User: The site on this DUF2188 domain-containing protein mixes acidic and basic side chains with small alanines and aromatic rings. How can an antibody Fv satisfy the charged and polar groups while covering the nonpolar ones?

Target: MAKYDVYKDGEGDWTIVPEGQKIVAPVDVIAMNGAAAETLADVQRIATTKRAGFEANRTHVKSQAVVNRFGPYELAGTIEV

Starting Fv: VH: QVQLVQSGAEVKKPGSSVKVSCKASGGSIRNLAISWVRQAPGQGLEWMGWIIPILGETNYAQKFQGRVIITADESSNTAYMELNSLKSEDTAVYYCAKARGPVRPGVPGFLTFDFDIWGQGTMVTVSS VL: DIVLTQTPLSLPVSLGDQASISCRSSQSVDPFNPPGSIHWYLQKPGQSPKLLIYKVSRRFSGVPDRFSGSGSGTDFTLKISRVEAEDLGVYFCSQASRSLTVTFGAGTKLELK

Co-folded model of the target and the binder:
């Protein structure tokens, strides 16, 4: 079981990183559409029930300008997958 | 700060064509995603298509495929929507609108279709 | 193509009422970052539509905090905590498909009783 920190980003979507990972490039993130997941509980449920899709959507972000564009990031909590 | 100003009202006969312009200011049209949306009198909004000049791409609603041509001229900073073979049911106000987010080649997921800036609308009346 | 069903089609209110408008999508939103979010517009009489709420719950610049959006999956709601005269008009939701086509709901007319 892996733990992730879950942030609500400035566009209203979820930015999900390994627990303790700073959102500073270079960084691997998993994005989740805020229209599909309203709450942290939704994020947890989707990550669990659609695990293969969740894991396949890991994106390596090399640019801090790209990271900053989707900010600010507000920590919503932790999930375990 | 982007603004969209459209051409004036038009009266057209059935079977003819109309070309509505949408001039951008406050930013280059090359970097915008421009949609055309129409509204028949007393009716709702109907999306017709978009152009993304920096990508060289267009997309049309199936209903209008074959009748609508959307173009952009970067030198005049103007987008155009041409609708051919006009019928009376094409009588509507035609809007151009831009997507809120910037378009950047090679950055997936930046395309948004929330339309933050709209032109003032162009009335097109099709009558015999 | 996506079908967005708005209810009600007409919503008569008194000023100061709370108002709630529903937008139901024929397709569940893809959780893995497609551009398929729900947006809300207000069109006042004689005006172009104006963006009100983007990405379900984000108020656009200058939109009063009495407007709020919520929902997920297929069911989305716009709420107005206290209706003011300037809020009257037609509300539309919109969503982009996977093929990057756009659908609008039919609209909900917010009008005085």

Expert: It needs both shape and chemistry to match. Computation, not measurement, supplies every structure here and every verdict on whether binding rises, falls or holds. Numbering is sequential along each chain; HC and LC mark the antibody's heavy and light chains, and other residues are the target's.

Initially, LC CDR1 lies against the target's Asn33, Ala35, Ala36 and the helical stretch from Ile46 to Asn57. LC CDR2 meets Glu11 and Asp13, while HC CDR3 reaches Glu11, Arg69 and Phe70. Each mutant is compared with the parent, the best design so far.

User: What happens with HC Leu32 to Tyr in CDR1, together with HC Pro102 to Glu, Arg104 to Val and Gly106 to Asp in CDR3?

Expert: Predicted binding is improved, and this mutant becomes the parent. HC Pro102 rests against the target's Arg69, whereas Glu hydrogen-bonds to it through its own backbone. HC Val104 grazes Arg69, where the arginine had no lasting contact. HC positions 32 and 106 make no stable contact before or after. A more negative loop may suit Arg69, but no single mutation can take the credit.

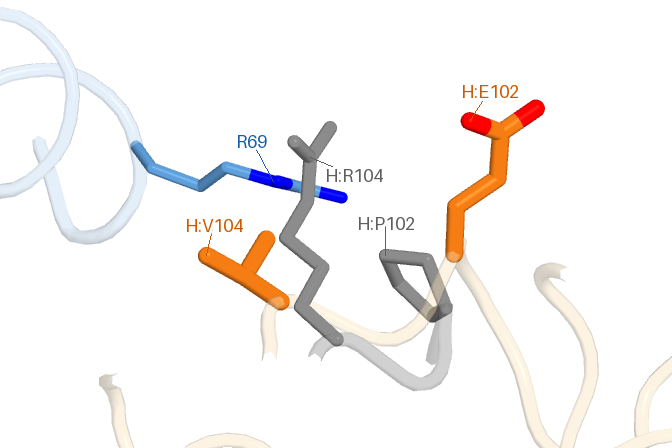
HC Arg104 to Val and Pro102 to Glu near Arg69, with old side chains gray, new ones orange and target residues blue. Dashes in these pictures mark polar contacts in a single prediction; some don't hold up in repeat predictions, and the text doesn't count them.

User: And LC Pro31 to Asn, in CDR1?

Expert: Predicted affinity is much lower, so proline stays. It nestles against the target's Ala36, Ile46 and Lys50 and shares a backbone-to-backbone hydrogen bond with Asn33. The mutant has no reliable pose. Proline probably supplies both nonpolar surface and a rigid backbone that asparagine lacks.

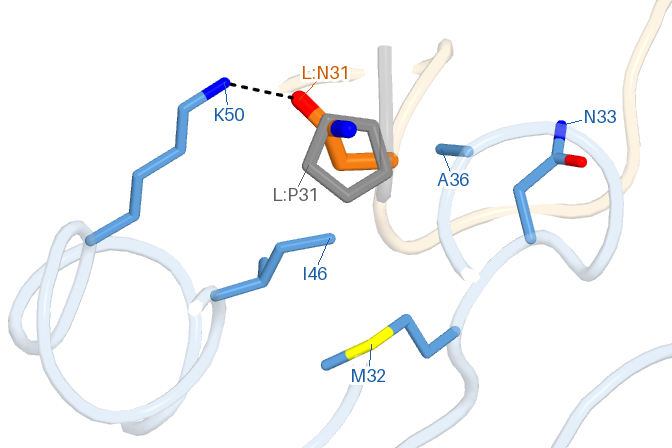
LC Pro31 to Asn, with target Met32, Asn33, Ala36, Ile46 and Lys50.

User: What about LC Val29 to Ile, in the same loop?

Expert: The modelled interaction gets far weaker, and valine is kept. It sits against the target's Ala35 and Ala36, while the isoleucine mutant cannot be placed with confidence. Alanines let a partner approach the backbone closely, so even one extra carbon may be too much.

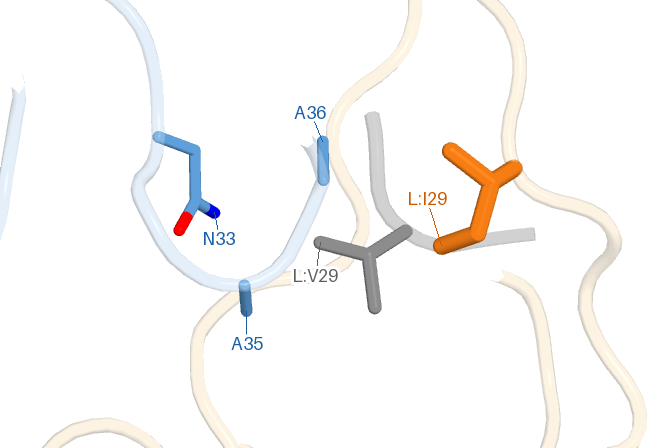
LC Val29 to Ile, laid onto the parent's pose, with target Asn33, Ala35 and Ala36.

User: How does LC Asp30 to Lys fare?

Expert: It is computed to be strongly unfavorable and is dropped. The aspartate only brushes the target's Asn33 and Ala36, yet the mutant has no dependable pose. Those light contacts explain little; repulsion from the target's nearby Lys50 or an altered loop shape are possibilities.

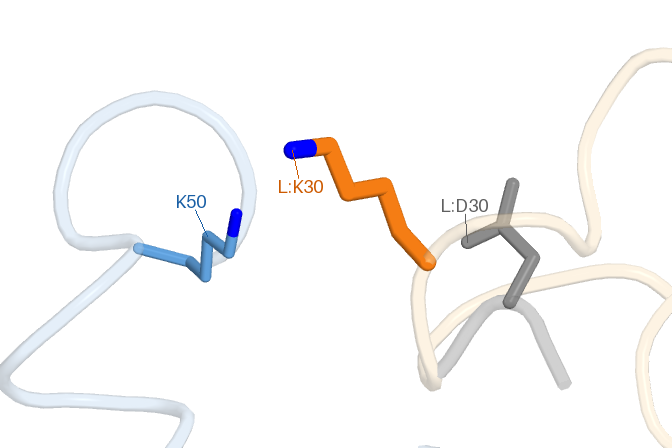
LC Asp30 to Lys, with target Lys50.

User: And LC Val29 to Tyr?

Expert: Predicted binding is sharply reduced, leaving the parent as it is. Valine's fit against the target's Ala35 and Ala36 gives way to an uncertain pose. Together with the isoleucine result, this suggests little room for anything larger.

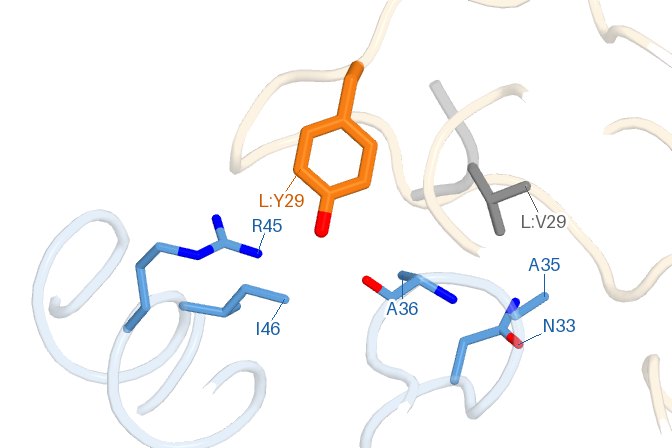
LC Val29 to Tyr, laid onto the parent's pose, with target Asn33, Ala35, Ala36, Arg45 and Ile46.

User: What does LC Phe32 to Leu do?

Expert: It is predicted to be very harmful, so phenylalanine remains. The ring lies against the target's Met32, Lys50, Gly53, Phe54 and Asn57; with leucine, no convincing pose emerges. A glycine leaves a flat patch on a helix, which a broad ring probably covers better than a branched chain.

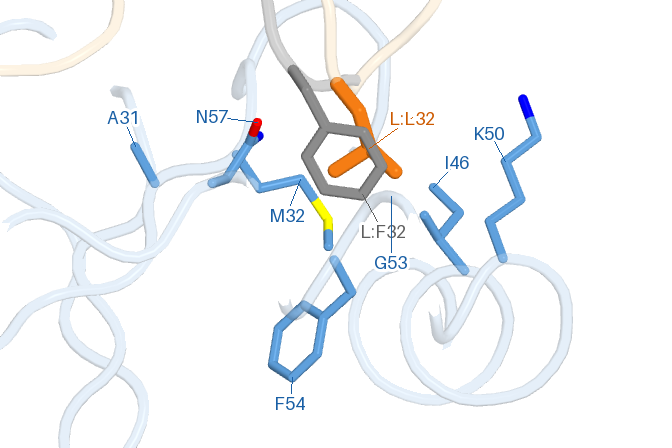
LC Phe32 to Leu, with target Met32, Ile46, Lys50, Gly53, Phe54 and Asn57.

User: What about LC Gly36 to Thr, also in CDR1?

Expert: The modelled interaction gets stronger, and the mutation is carried forward. Glycine scarcely reaches the target's Asn33, but threonine hydrogen-bonds to it, and LC Asp30 gains a backbone hydrogen bond to the same residue. A small hydroxyl-bearing side chain suits an amide partner and may also steady the loop.

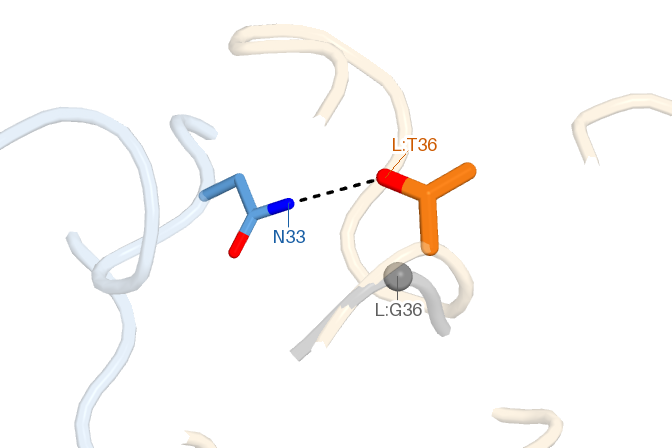
LC Gly36 to Thr, with target Asn33.

User: How does LC Phe32 to Leu behave in this parent?

Expert: Predicted affinity is again far lower, and the mutant is discarded. Here the ring contacts the target's Ile46, Lys50, Gly53, Phe54 and Asn57, and leucine leaves the pose unresolved. The added hydrogen bonds apparently cannot replace that packing.

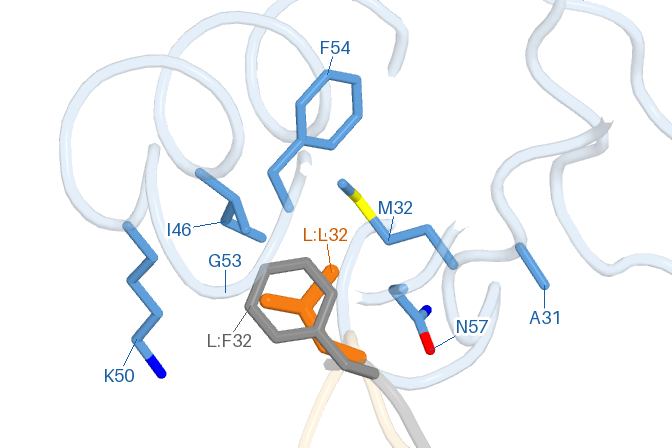
LC Phe32 to Leu in the LC Thr36 parent, with target Ile46, Lys50, Gly53, Phe54 and Asn57.

User: And LC Asn33 to His?

Expert: Predicted binding is reduced, so asparagine stays. Both residues hydrogen-bond through their backbone to the target's own Asn33, and the mutant even adds contact between HC Val107 and the target's Thr59. The contacts do not explain the decline.

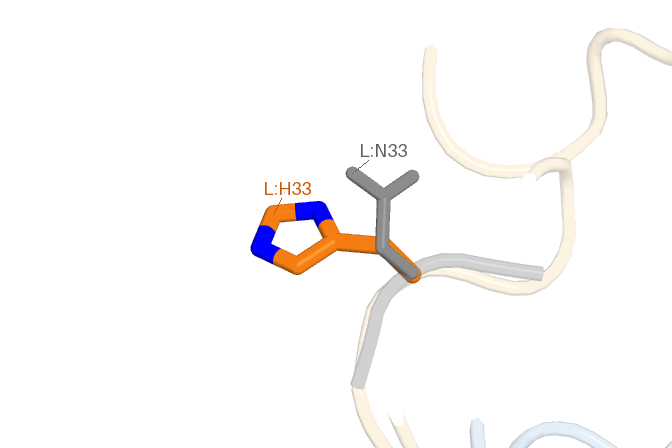
LC Asn33 to His, with no target residue close enough to draw.

User: What comes of combining HC Glu102 to Tyr, HC Val103 to Ile, LC Asp30 to Tyr and LC Asn33 to Leu?

Expert: The set is computed to be highly unfavorable and is not kept. HC position 102 loses its hydrogen bond to the target's Arg69, and HC position 103 its faint contact there. Both LC positions trade backbone hydrogen bonds to the target's Asn33 for glancing contact. The pose shifts, LC Val29 leaves the two alanines, and LC Thr36 loses its hydrogen bond. Bulkier, less polar residues seem to disrupt the network, though the blame cannot be divided.

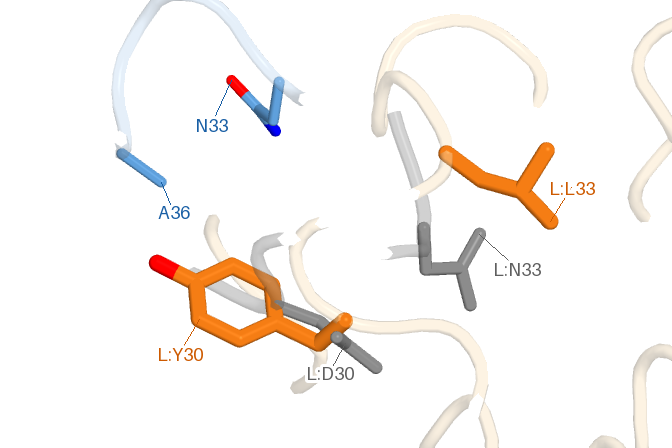
LC Asp30 to Tyr and Asn33 to Leu, with target Asn33 and Ala36.

User: What about HC Phe110 to Ala, in CDR3?

Expert: Predicted affinity is higher, making this the new parent. The ring contacts the target's Val66 and Phe70; alanine gives that up but hydrogen-bonds to Arg69 through its backbone. LC framework residue Gly73 also gains a backbone-to-backbone hydrogen bond with the target's Ala35. Removing bulk may let the Fv settle more closely.

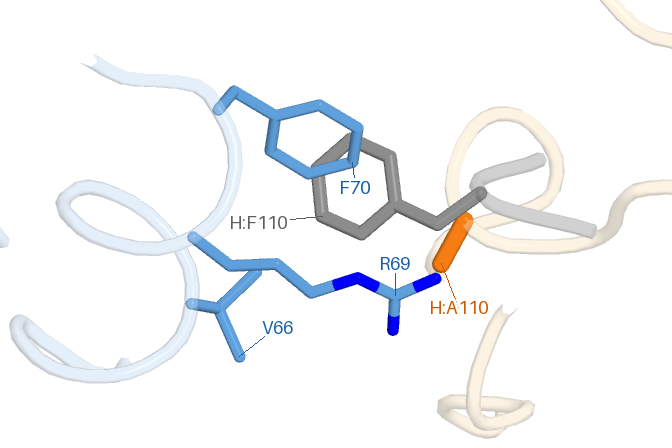
HC Phe110 to Ala, with target Val66, Arg69 and Phe70.

User: And LC Lys55 to Ala, in CDR2?

Expert: The modelled interaction gets much weaker, so lysine is retained. It lies along the target's Glu11 and forms salt bridges with both Glu11 and Asp13. Alanine holds neither, and HC Val104 also loses contact with the target's Val66. This acidic patch appears to need a long, positive partner.

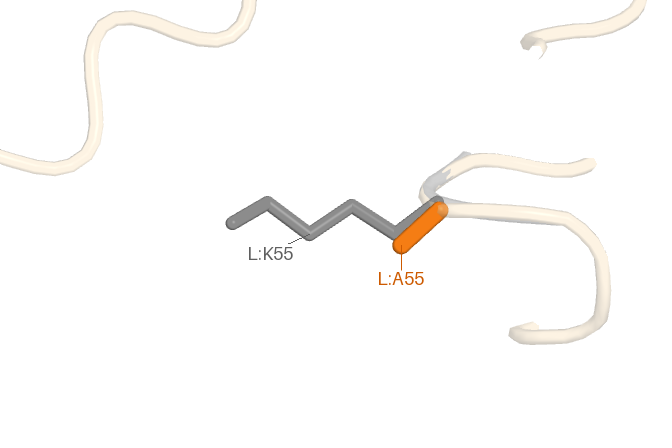
LC Lys55 to Ala, with the parent laid onto the mutant's pose and no target residue close enough to draw.

User: How does LC Pro35 to Ser, in CDR1, turn out?

Expert: It is predicted to be helpful and joins the parent. Neither residue touches the target consistently. Elsewhere, LC Pro34 gains contact with the target's Asp13 and HC Val107 with Val66, while LC Pro31 loses Ala36. The effect looks indirect, perhaps because serine lets the loop relax.

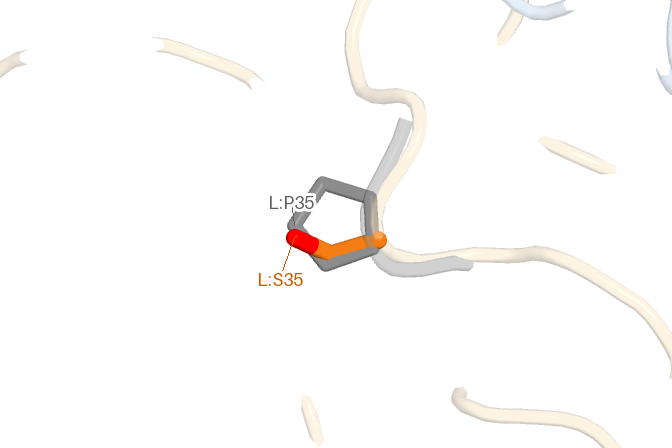
LC Pro35 to Ser, with no target residue close enough to draw.

User: What about LC Ser37 to Val?

Expert: Predicted binding is greatly reduced, and serine stays. Either residue just skims the target's Asn33 and Ala35. However, HC Val107 moves from the target's Val66 and Phe70 to Thr59, and LC Pro34 loses Asp13, although LC Pro31 gains Ala36 and LC Phe32 gains Met32. A branched side chain may nudge the loops out of position.

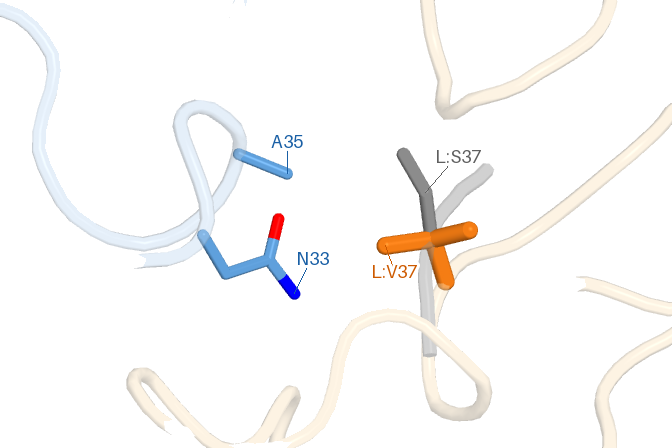
LC Ser37 to Val, with target Asn33 and Ala35.

User: And LC Tyr54 to Ser, in the framework?

Expert: Predicted binding is essentially unchanged, and the parent keeps tyrosine. Its marginal contact with the target's Glu11 disappears, while LC Lys55 switches from packing against Glu11 to a salt bridge with it. The ring seems to contribute little.

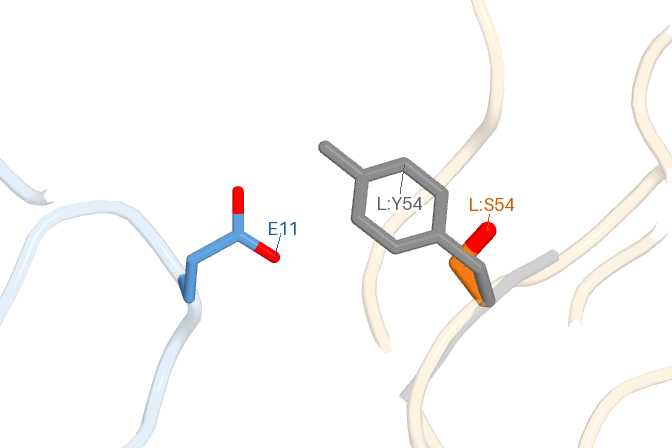
LC Tyr54 to Ser, with target Glu11.

User: What does LC Pro34 to Arg do?

Expert: Predicted affinity is lower, so proline remains. It rests on the target's Asp13 and Ala31; arginine keeps Asp13, reaches Phe70 and forms a salt bridge with Asp9. LC Lys55 gains a bridge to Glu11 too. But HC Val107 loses the target's Val66, and LC Pro31 exchanges Lys50 for Ala36. The new charge pairs may not repay the lost rigidity and packing.

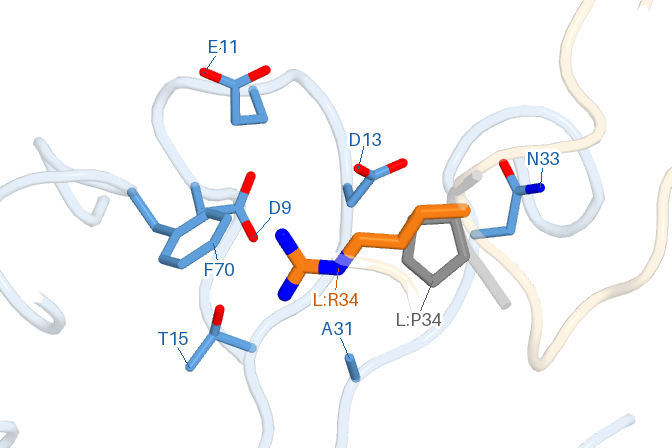
LC Pro34 to Arg, with target Asp9, Glu11, Asp13, Ala31 and Phe70.

User: And HC Gly109 to Asp, in CDR3?

Expert: The modelled interaction gets weaker, and glycine is kept. It lightly touches the target's Phe70, whereas aspartate grazes Ala31 and Thr59, and HC Val107 loses both Val66 and Phe70. A charged side chain probably fits poorly beside this nonpolar patch.

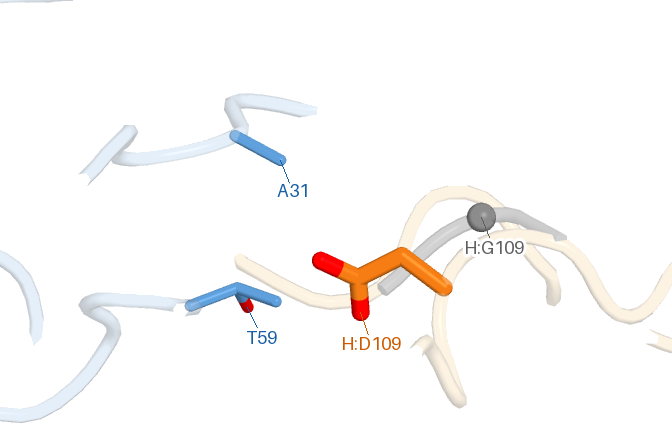
HC Gly109 to Asp, with target Ala31 and Thr59.

User: Which design is best overall, and what does this target want from a binder?

Expert: The best carries HC Tyr32, Glu102, Val104, Asp106 and Ala110 with LC Ser35 and Thr36. Its predicted binding is greatly improved over the start, with a confidently modelled interface.

Final Fv: VH: QVQLVQSGAEVKKPGSSVKVSCKASGGSIRNYAISWVRQAPGQGLEWMGWIIPILGETNYAQKFQGRVIITADESSNTAYMELNSLKSEDTAVYYCAKARGEVVPDVPGALTFDFDIWGQGTMVTVSS VL: DIVLTQTPLSLPVSLGDQASISCRSSQSVDPFNPSTSIHWYLQKPGQSPKLLIYKVSRRFSGVPDRFSGSGSGTDFTLKISRVEAEDLGVYFCSQASRSLTVTFGAGTKLELK

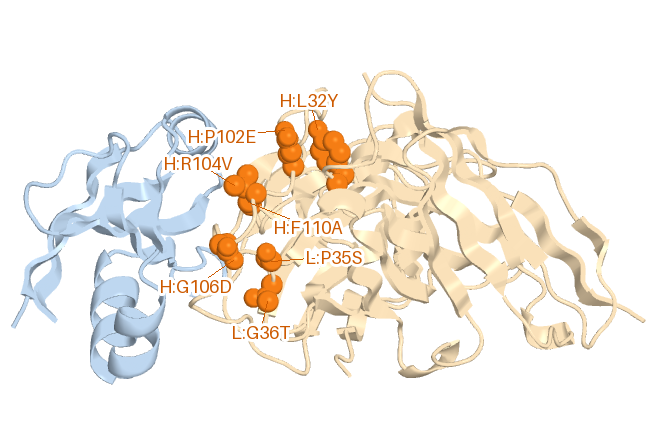
The whole final complex, with the target pale blue, the binder pale orange and side chains that differ from the start as orange spheres.

The predictions favor a closely fitted LC CDR1: compact Val29 against the target's alanines, rigid Pro31 and Pro34, and aromatic Phe32 over the helix around the target's Gly53. The target's Asn33 takes hydrogen bonds from LC Thr36 and the backbones of LC Asp30, Pro31 and Asn33, with serine preferred at LC positions 35 and 37.

The acidic patch favors positive partners, especially LC Lys55, accompanied by LC Arg58 and HC Arg100. In HC CDR3, the backbones of Glu102 and small Ala110 meet the target's Arg69, while nonpolar HC Val104 and Val107 cover its Val66 and Phe70 patch.

The predictions argue against extra bulk at LC positions 29, 33 and 37 or HC position 110, positive charge at LC positions 30 and 34, aspartate at HC position 109, and giving up LC Pro31, Phe32 or Lys55.